Q: What is the target, and where does the binder sit?

A: It is a CBS domain-containing protein from Gammaproteobacteria. The site consists mostly of loops, beside a helix bearing acidic and polar side chains. All structures and binding effects described here are computed predictions, not laboratory measurements.

Q: Here is the target: MSDLTVSALMGKHPMAIALGTELTEVVEQLLQHKASGLPVVDANQRVVGFVSEQDCLRKLLVSSYHCEGSLIVDEFMHGEPLTVKESDSVVDVAEQMVNQKPKVYPVVDDQKRLVGLLSRHQVLRALKDTRRACDA

And here is the starting minibinder, of 87 residues: SMAEILMEMLKQEKSEFREVMREVEDIVQDIYQEAMEEIKNGGGDEELEEEVEEIRDIIMMELTMIQARFNSFIRNMKEIVEEMEEQ

Predicted complex (target, then binder):
Amino acid sequence: MSDLTVSALMGKHPMAIALGTELTEVVEQLLQHKASGLPVVDANQRVVGFVSEQDCLRKLLVSSYHCEGSLIVDEFMHGEPLTVKESDSVVDVAEQMVNQKPKVYPVVDDQKRLVGLLSRHQVLRALKDTRRACDA
Amino acid sequence: SMAEILMEMLKQEKSEFREVMREVEDIVQDIYQEAMEEIKNGGGDEELEEEVEEIRDIIMMELTMIQARFNSFIRNMKEIVEEMEEQ
Repeated sequence: MSDLTVSALMGKHPMAIALGTELTEVVEQLLQHKASGLPVVDANQRVVGFVSEQDCLRKLLVSSYHCEGSLIVDEFMHGEPLTVKESDSVVDVAEQMVNQKPKVYPVVDDQKRLVGLLSRHQVLRALKDTRRACDA
Repeated sequence: SMAEILMEMLKQEKSEFREVMREVEDIVQDIYQEAMEEIKNGGGDEELEEEVEEIRDIIMMELTMIQARFNSFIRNMKEIVEEMEEQ
């Protein structure tokens, strides 16, 4: 069994949401990138949260009833996102995905700076390709 | 009140900064698309296309970090103004 690492599969130079971004702008960025969720970064590129379309939908419904004018991503993001590192084994990450069910992991370095994104789709493709040698 | 005036100024500055950043993001995207069209019109080159995409993505992350820095400044200023109102 080959030792595939996260760095071999991950998308480099990922998109992220700036900490402090207004709810409506977060929604625009999610839609523009066709993303179900994105990491939130501070001014030092450190991952400080994760926000999903579902998080935004919930807040938009509440906001429409109460007319809140200054809701920022800091207030509704997940502040302790699950992350992985470049050197992590893809098999170990796949096991985590089965148990914890994230669609996307932010990939971080030792200083928690965002260096990539690893999607469930990328993991599935890699594992399928590994099995291809057995099915040929 | 002074606090109300300051809060409105901070809100306006954040909005104007976002608009300037959006204009820069649009310019980056326009340059990216023009470069990709020239590569494809020249017969295509996957390696060059990947390099152009990488450069666009690097610039976009820098713009995101600039936005996060400005948002932090605005948040700090709003906290100061709110503390003034409590006194």

How do they meet?

A: Binder helix 1 offers positive charges to target E22 and E25. Helix 2 lies along the target loops around H13 to G20 and A43 to Q45. Each round mutates the parent, meaning the best binder so far.

Q: Round 1 is R69→P. What happens?

A: R69, in helix 2, rests against target A43. The mutation is computed to be strongly unfavorable. No reliable binding pose emerges, probably because proline lacks the backbone hydrogen bond donor needed within a helix.

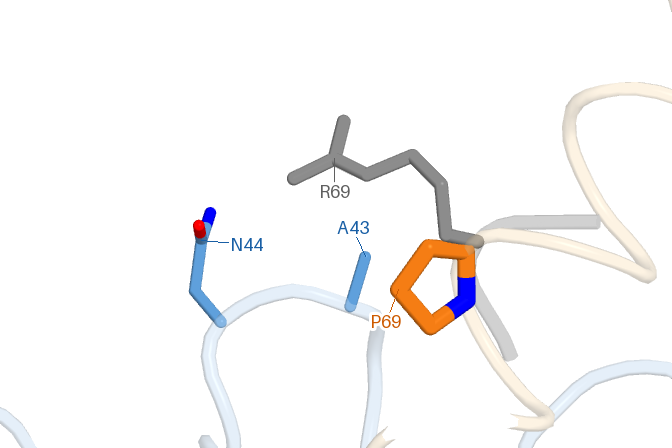
R69→P near target A43 and N44, with the old side chain gray, the new one orange and target residues blue. Throughout, dashed lines are the polar contacts of just the one model drawn; the text goes by what most predictions agree on, which may be fewer bonds.

Q: And I58→S?

A: I58, in helix 2, touches target H13. Serine is predicted to be tolerated, with no gain, so the parent stays. It makes no lasting contact, and binder E54 loses its hydrogen bond to H13, suggesting that neither interaction is essential.

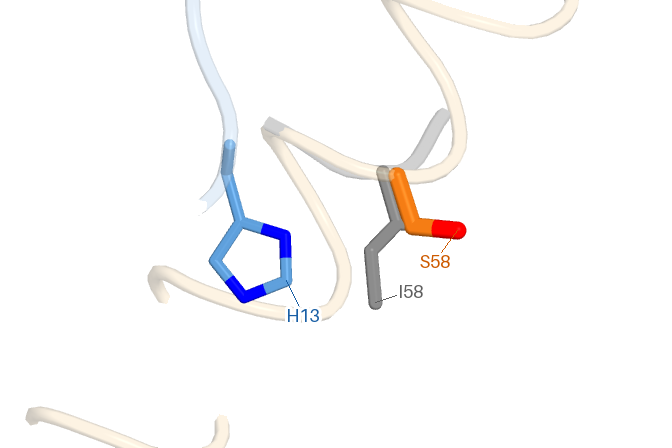
I58→S beside target H13.

Q: What about K14→H/R56→M?

A: K14, in helix 1, hydrogen-bonds to the target G20 backbone and forms a salt bridge with target E22. R56, in helix 2, has no stable partner. The pair badly underperforms in silico. Neither new residue engages the target, binder R18 switches from target E25 to E22, and the hydrogen bond to target H13 passes from binder E54 to D57. Shorter, mostly neutral histidine may be a poor substitute for lysine, though its effect is not isolated.

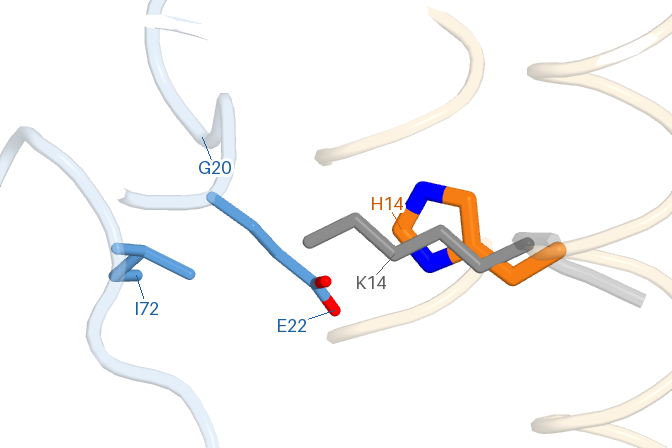
K14→H with target G20, E22 and I72.

Q: How does K14→M fare alone?

A: This replaces the same link to target G20 and E22, and is expected to reduce affinity. Methionine only grazes both. It has similar length but no charged amino group, so that group probably matters.

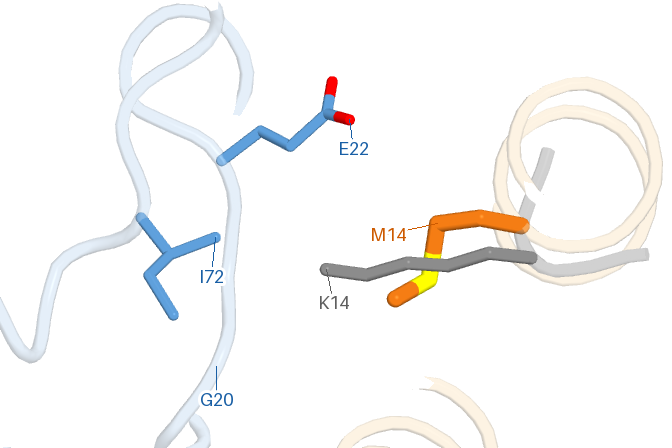
K14→M with target G20, E22 and I72.

Q: Round 5 is A68→L/R69→N/N71→D. Where do those sit?

A: All are in helix 2. A68 touches target A18, D42 and A43, and R69 touches A43. N71 lies against target G20 and hydrogen-bonds to the target L19 backbone. The calculation strongly disfavors the combination and finds no dependable pose. Leucine may crowd the site and aspartate cannot donate asparagine's hydrogen bond, but the causes cannot be separated.

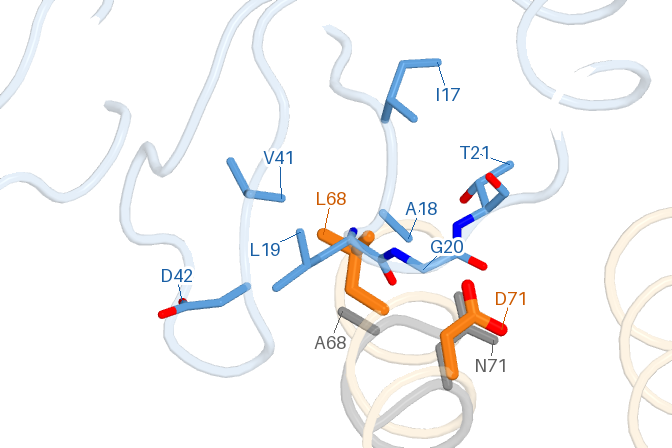
A68→L/N71→D laid onto the parent's pose, near target A18, L19, G20 and D42.

Q: What does K14→R/E54→L do?

A: K14 holds target G20 and E22, while E54, in helix 2, hydrogen-bonds to target H13. This variant underperforms in silico. Arginine keeps the salt bridge but not the backbone bond. Leucine touches H13 without hydrogen bonding, and binder I58 loses contact there. Arginine's broader tip may fit less well, although either mutation could be responsible.

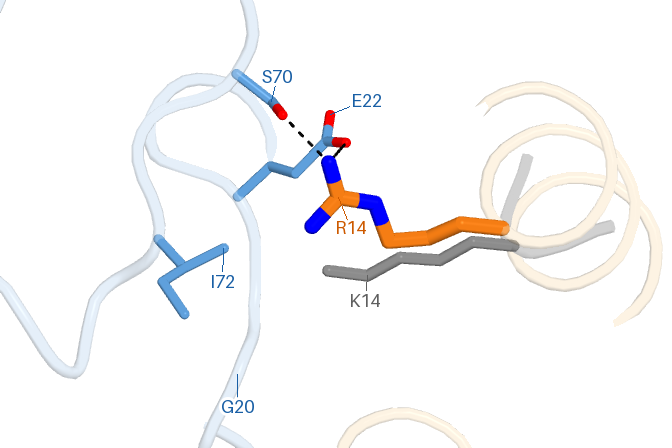
K14→R among target G20, E22, S70 and I72.

Q: And A3→P/D57→N?

A: A3, at the start of helix 1, has no regular target contact, and D57, in helix 2, touches target H13. Together the mutations are predicted to be advantageous, and both enter the parent. P3 stays uninvolved, N57 still touches H13, and binder R56 and M60 now reach target M15. Removing a charge may help helix 2 settle there, while proline is usually easy to accommodate in a first helical turn. Neither earns the credit alone.

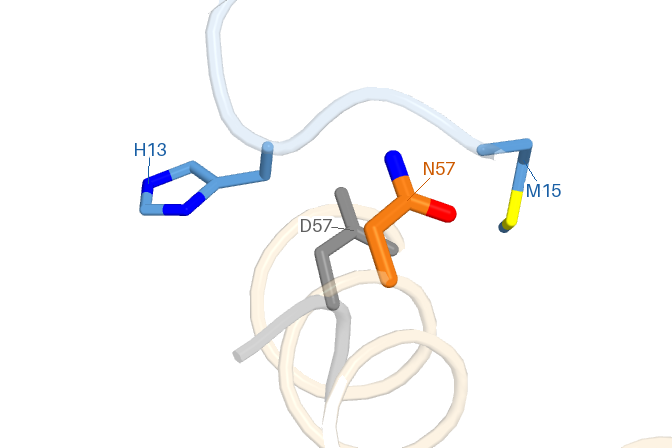
D57→N beside target H13 and M15.

Q: Round 8 is I58→V/N71→S. How does it compare?

A: I58 touches target H13, and N71 engages target L19 and G20. The pair is predicted to be very damaging. Valine retains H13 and serine retains the L19 backbone bond, but not the G20 packing. Binder K14 loses its G20 bond, and binder R56 and Q67 leave target M15 and A18, although binder E25 gains a hydrogen bond to target Q29. The smaller side chains may loosen the wider fit.

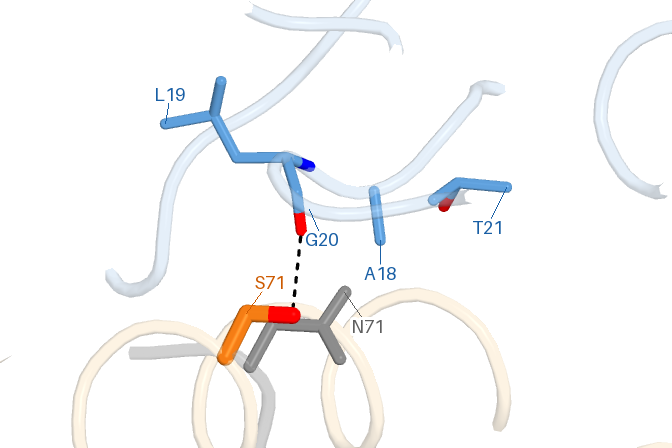
N71→S with target A18, L19, G20 and T21.

Q: What about E54→N?

A: E54 hydrogen-bonds to target H13. The change is computed to be neutral and is not kept. Asparagine touches H13 without that bond, again suggesting it is dispensable.

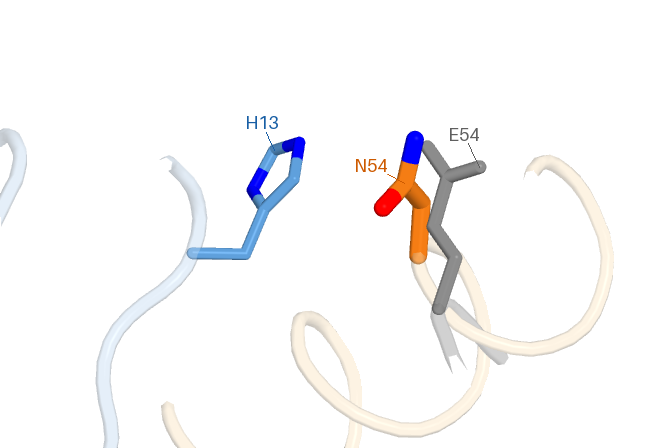
E54→N beside target H13.

Q: And E54→L/N57→R/Q67→Y?

A: E54 and N57 contact target H13, and Q67, further along helix 2, contacts target A18. The trio is heavily disfavored by the calculation. With no trustworthy pose, contacts cannot explain why, though arginine and tyrosine may be too bulky here.

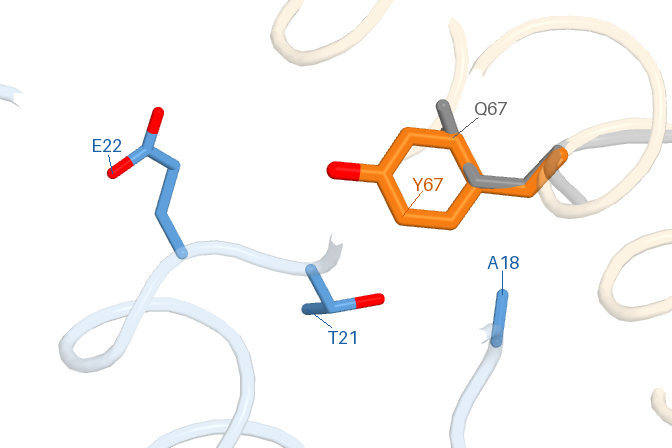
Q67→Y laid onto the parent's pose, near target A18, T21 and E22.

Q: What happens with R18→E/M61→A?

A: R18, in helix 1, forms a salt bridge with target E25. M61, in helix 2, lies against target P14 and Q45. Affinity is expected to fall sharply. Glutamate hydrogen-bonds to the target E22 backbone but sits near that residue's negative charge, and alanine scarcely reaches P14. Binder T64 gains a bond to the target A16 backbone, while binder R56 leaves target M15. Repulsion and lost packing plausibly both contribute.

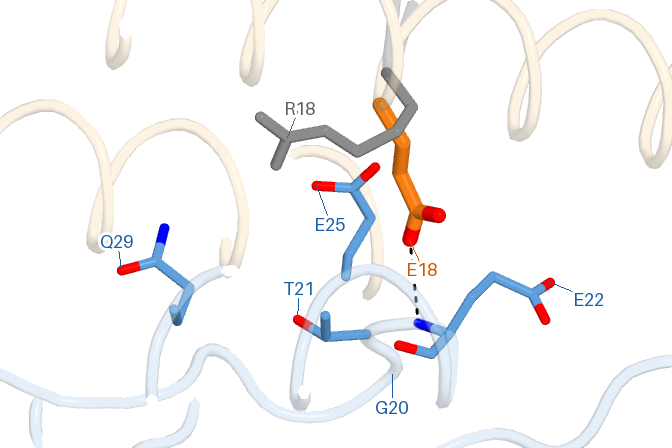
R18→E near target E22, E25 and Q29.

Q: Round 12 is M60→Q. What is the result?

A: M60, in helix 2, leans on target M15. Glutamine is computed to be unfavorable. It holds no contact, and binder R56 also loses M15, which suggests this patch prefers a hydrophobic partner.

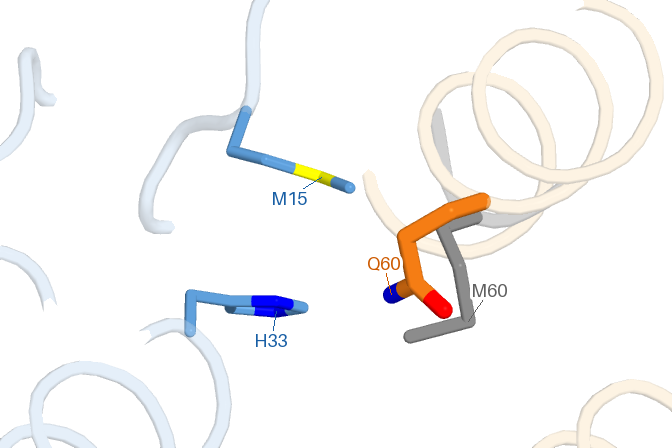
M60→Q with target M15 and H33.

Q: How about K14→R/M65→F/A68→G?

A: K14 engages target G20 and E22. In helix 2, M65 touches target A43 and Q45, and A68 touches target A18. The variant greatly underperforms in silico, with no convincing pose. Glycine may weaken the helix, phenylalanine may fit poorly, and arginine may again miss the backbone bond.

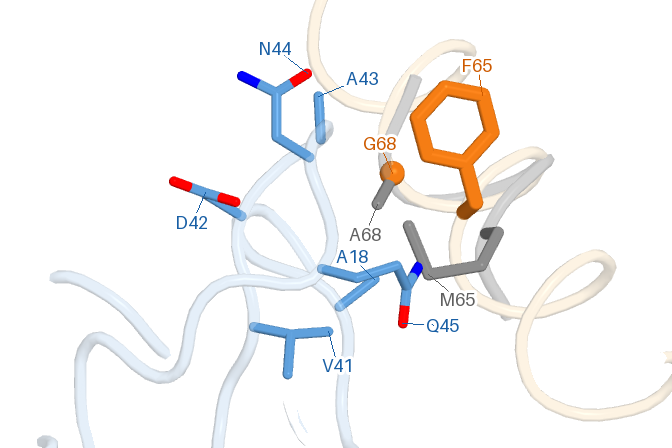
M65→F/A68→G near target A18, D42, A43 and Q45.

Q: And E54→D?

A: The parent's E54 still touches and hydrogen-bonds to target H13. Aspartate is favored by the calculation and joins the parent. It touches H13 without the bond, and binder M61 gains contact with target M15. Since asparagine makes no difference, a shorter side chain that keeps the negative charge may be what suits this position.

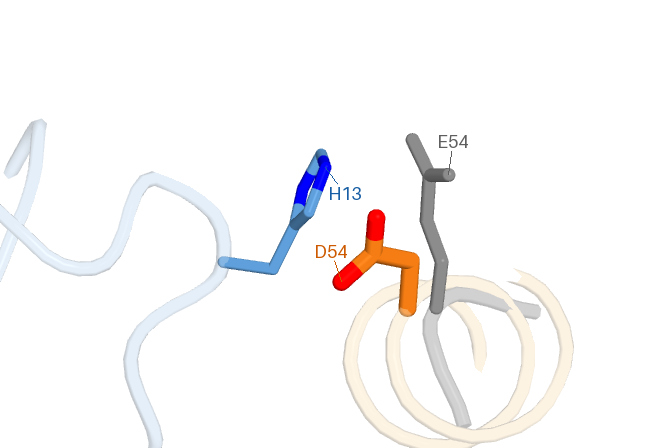
E54→D beside target H13.

Q: What does M2→L/G44→N/M60→F do?

A: M2, in helix 1, and G44, in the loop, have no persistent target contacts, while M60 touches target M15. The set is expected to enhance affinity, and all three carry forward. L2 and N44 remain uninvolved, but F60 spans target M15, Q32 and H33. Binder D26 hydrogen-bonds to Q32, binder R56 trades M15 for a hydrogen bond to H33, and binder M61 trades target P14 for A16. A larger hydrophobic surface is a likely reason, consistent with the glutamine result, though F60 is not tried alone.

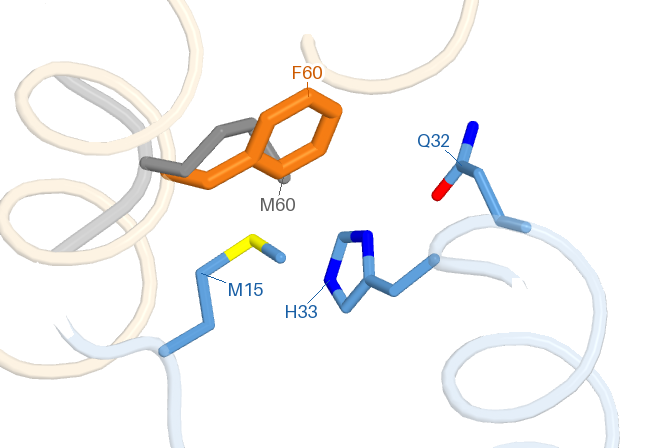
M60→F with target M15, Q32 and H33.

Q: And R18→K/T64→I?

A: R18 pairs with target E25. T64, in helix 2, nestles against target A16, I17 and A18 and hydrogen-bonds to the A16 backbone. These mutations are predicted to be severely damaging. Lysine keeps the salt bridge, but isoleucine touches target P14 and A18 in a shifted pose. Binder N57 and F60 also meet P14, binder K14 swaps its target G20 bond for an E22 salt bridge, and binder D26 loses target Q32. Removing threonine's hydroxyl may let the helix slip.

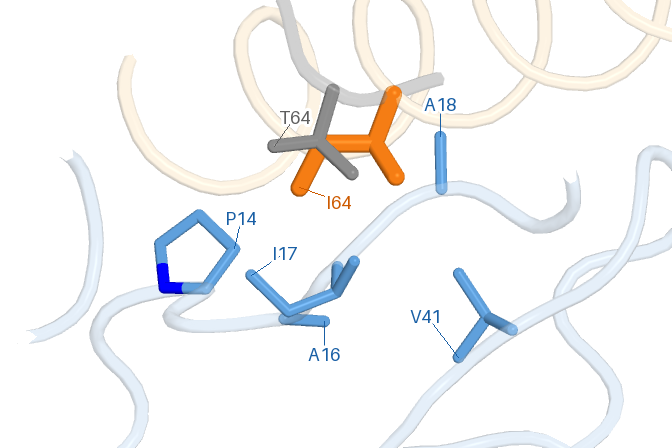
T64→I near target P14, A16, I17 and A18.

Q: What about R18→S/M61→L/T64→W?

A: R18 pairs with target E25, M61 touches target M15, A16 and Q45, and T64 grips target A16 to A18. The combination is computed to be highly unfavorable, and its pose is uncertain. Serine cannot form the salt bridge and tryptophan may overfill threonine's space, but no single cause is established.

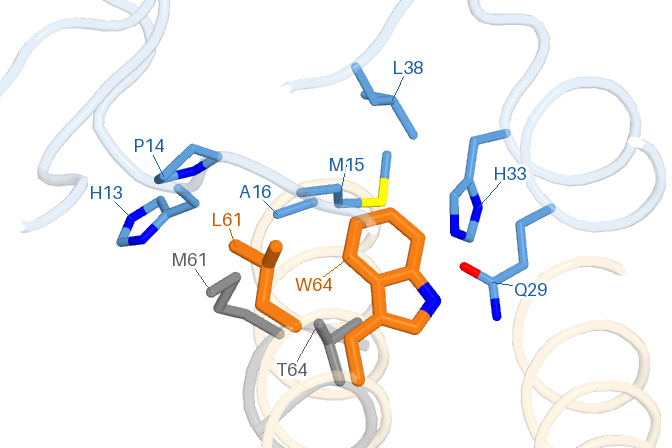
M61→L/T64→W laid onto the parent's pose, near target P14, M15, A16 and H33.

Q: Which design is best overall?

A: The one carrying M2→L/A3→P/G44→N/E54→D/D57→N/M60→F, which far outperforms the start in silico and has a confidently predicted interface. Its sequence is: SLPEILMEMLKQEKSEFREVMREVEDIVQDIYQEAMEEIKNGGNDEELEEEVEDIRNIIFMELTMIQARFNSFIRNMKEIVEEMEEQ

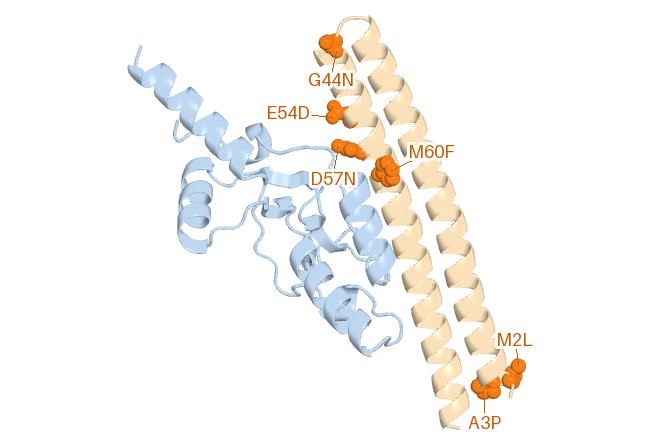
The final complex, with the target pale blue, the binder pale orange and side chains that differ from the start as orange spheres.

Q: So what does this target want from a binder?

A: On helix 1, the predictions favor lysine at 14 for the target G20 backbone, and arginine at 18 for target E25, which binder R22 also engages. On helix 2, they favor hydrophobic F60 and M61 around target M15, with M65 against target A43 and Q45. They also favor keeping T64 and N71, which hydrogen-bond to the target backbone at A16 and L19, and a small alanine at 68. Near target H13, short polar D54 and N57 are preferred, while position 58 tolerates serine.

The predictions argue against proline within helix 2, an uncharged residue at 14 and glutamine at 60. Less certainly, because these mutations come in combinations, they also argue against negative charge at 18 or 71 and extra bulk at 64, 67 or 68.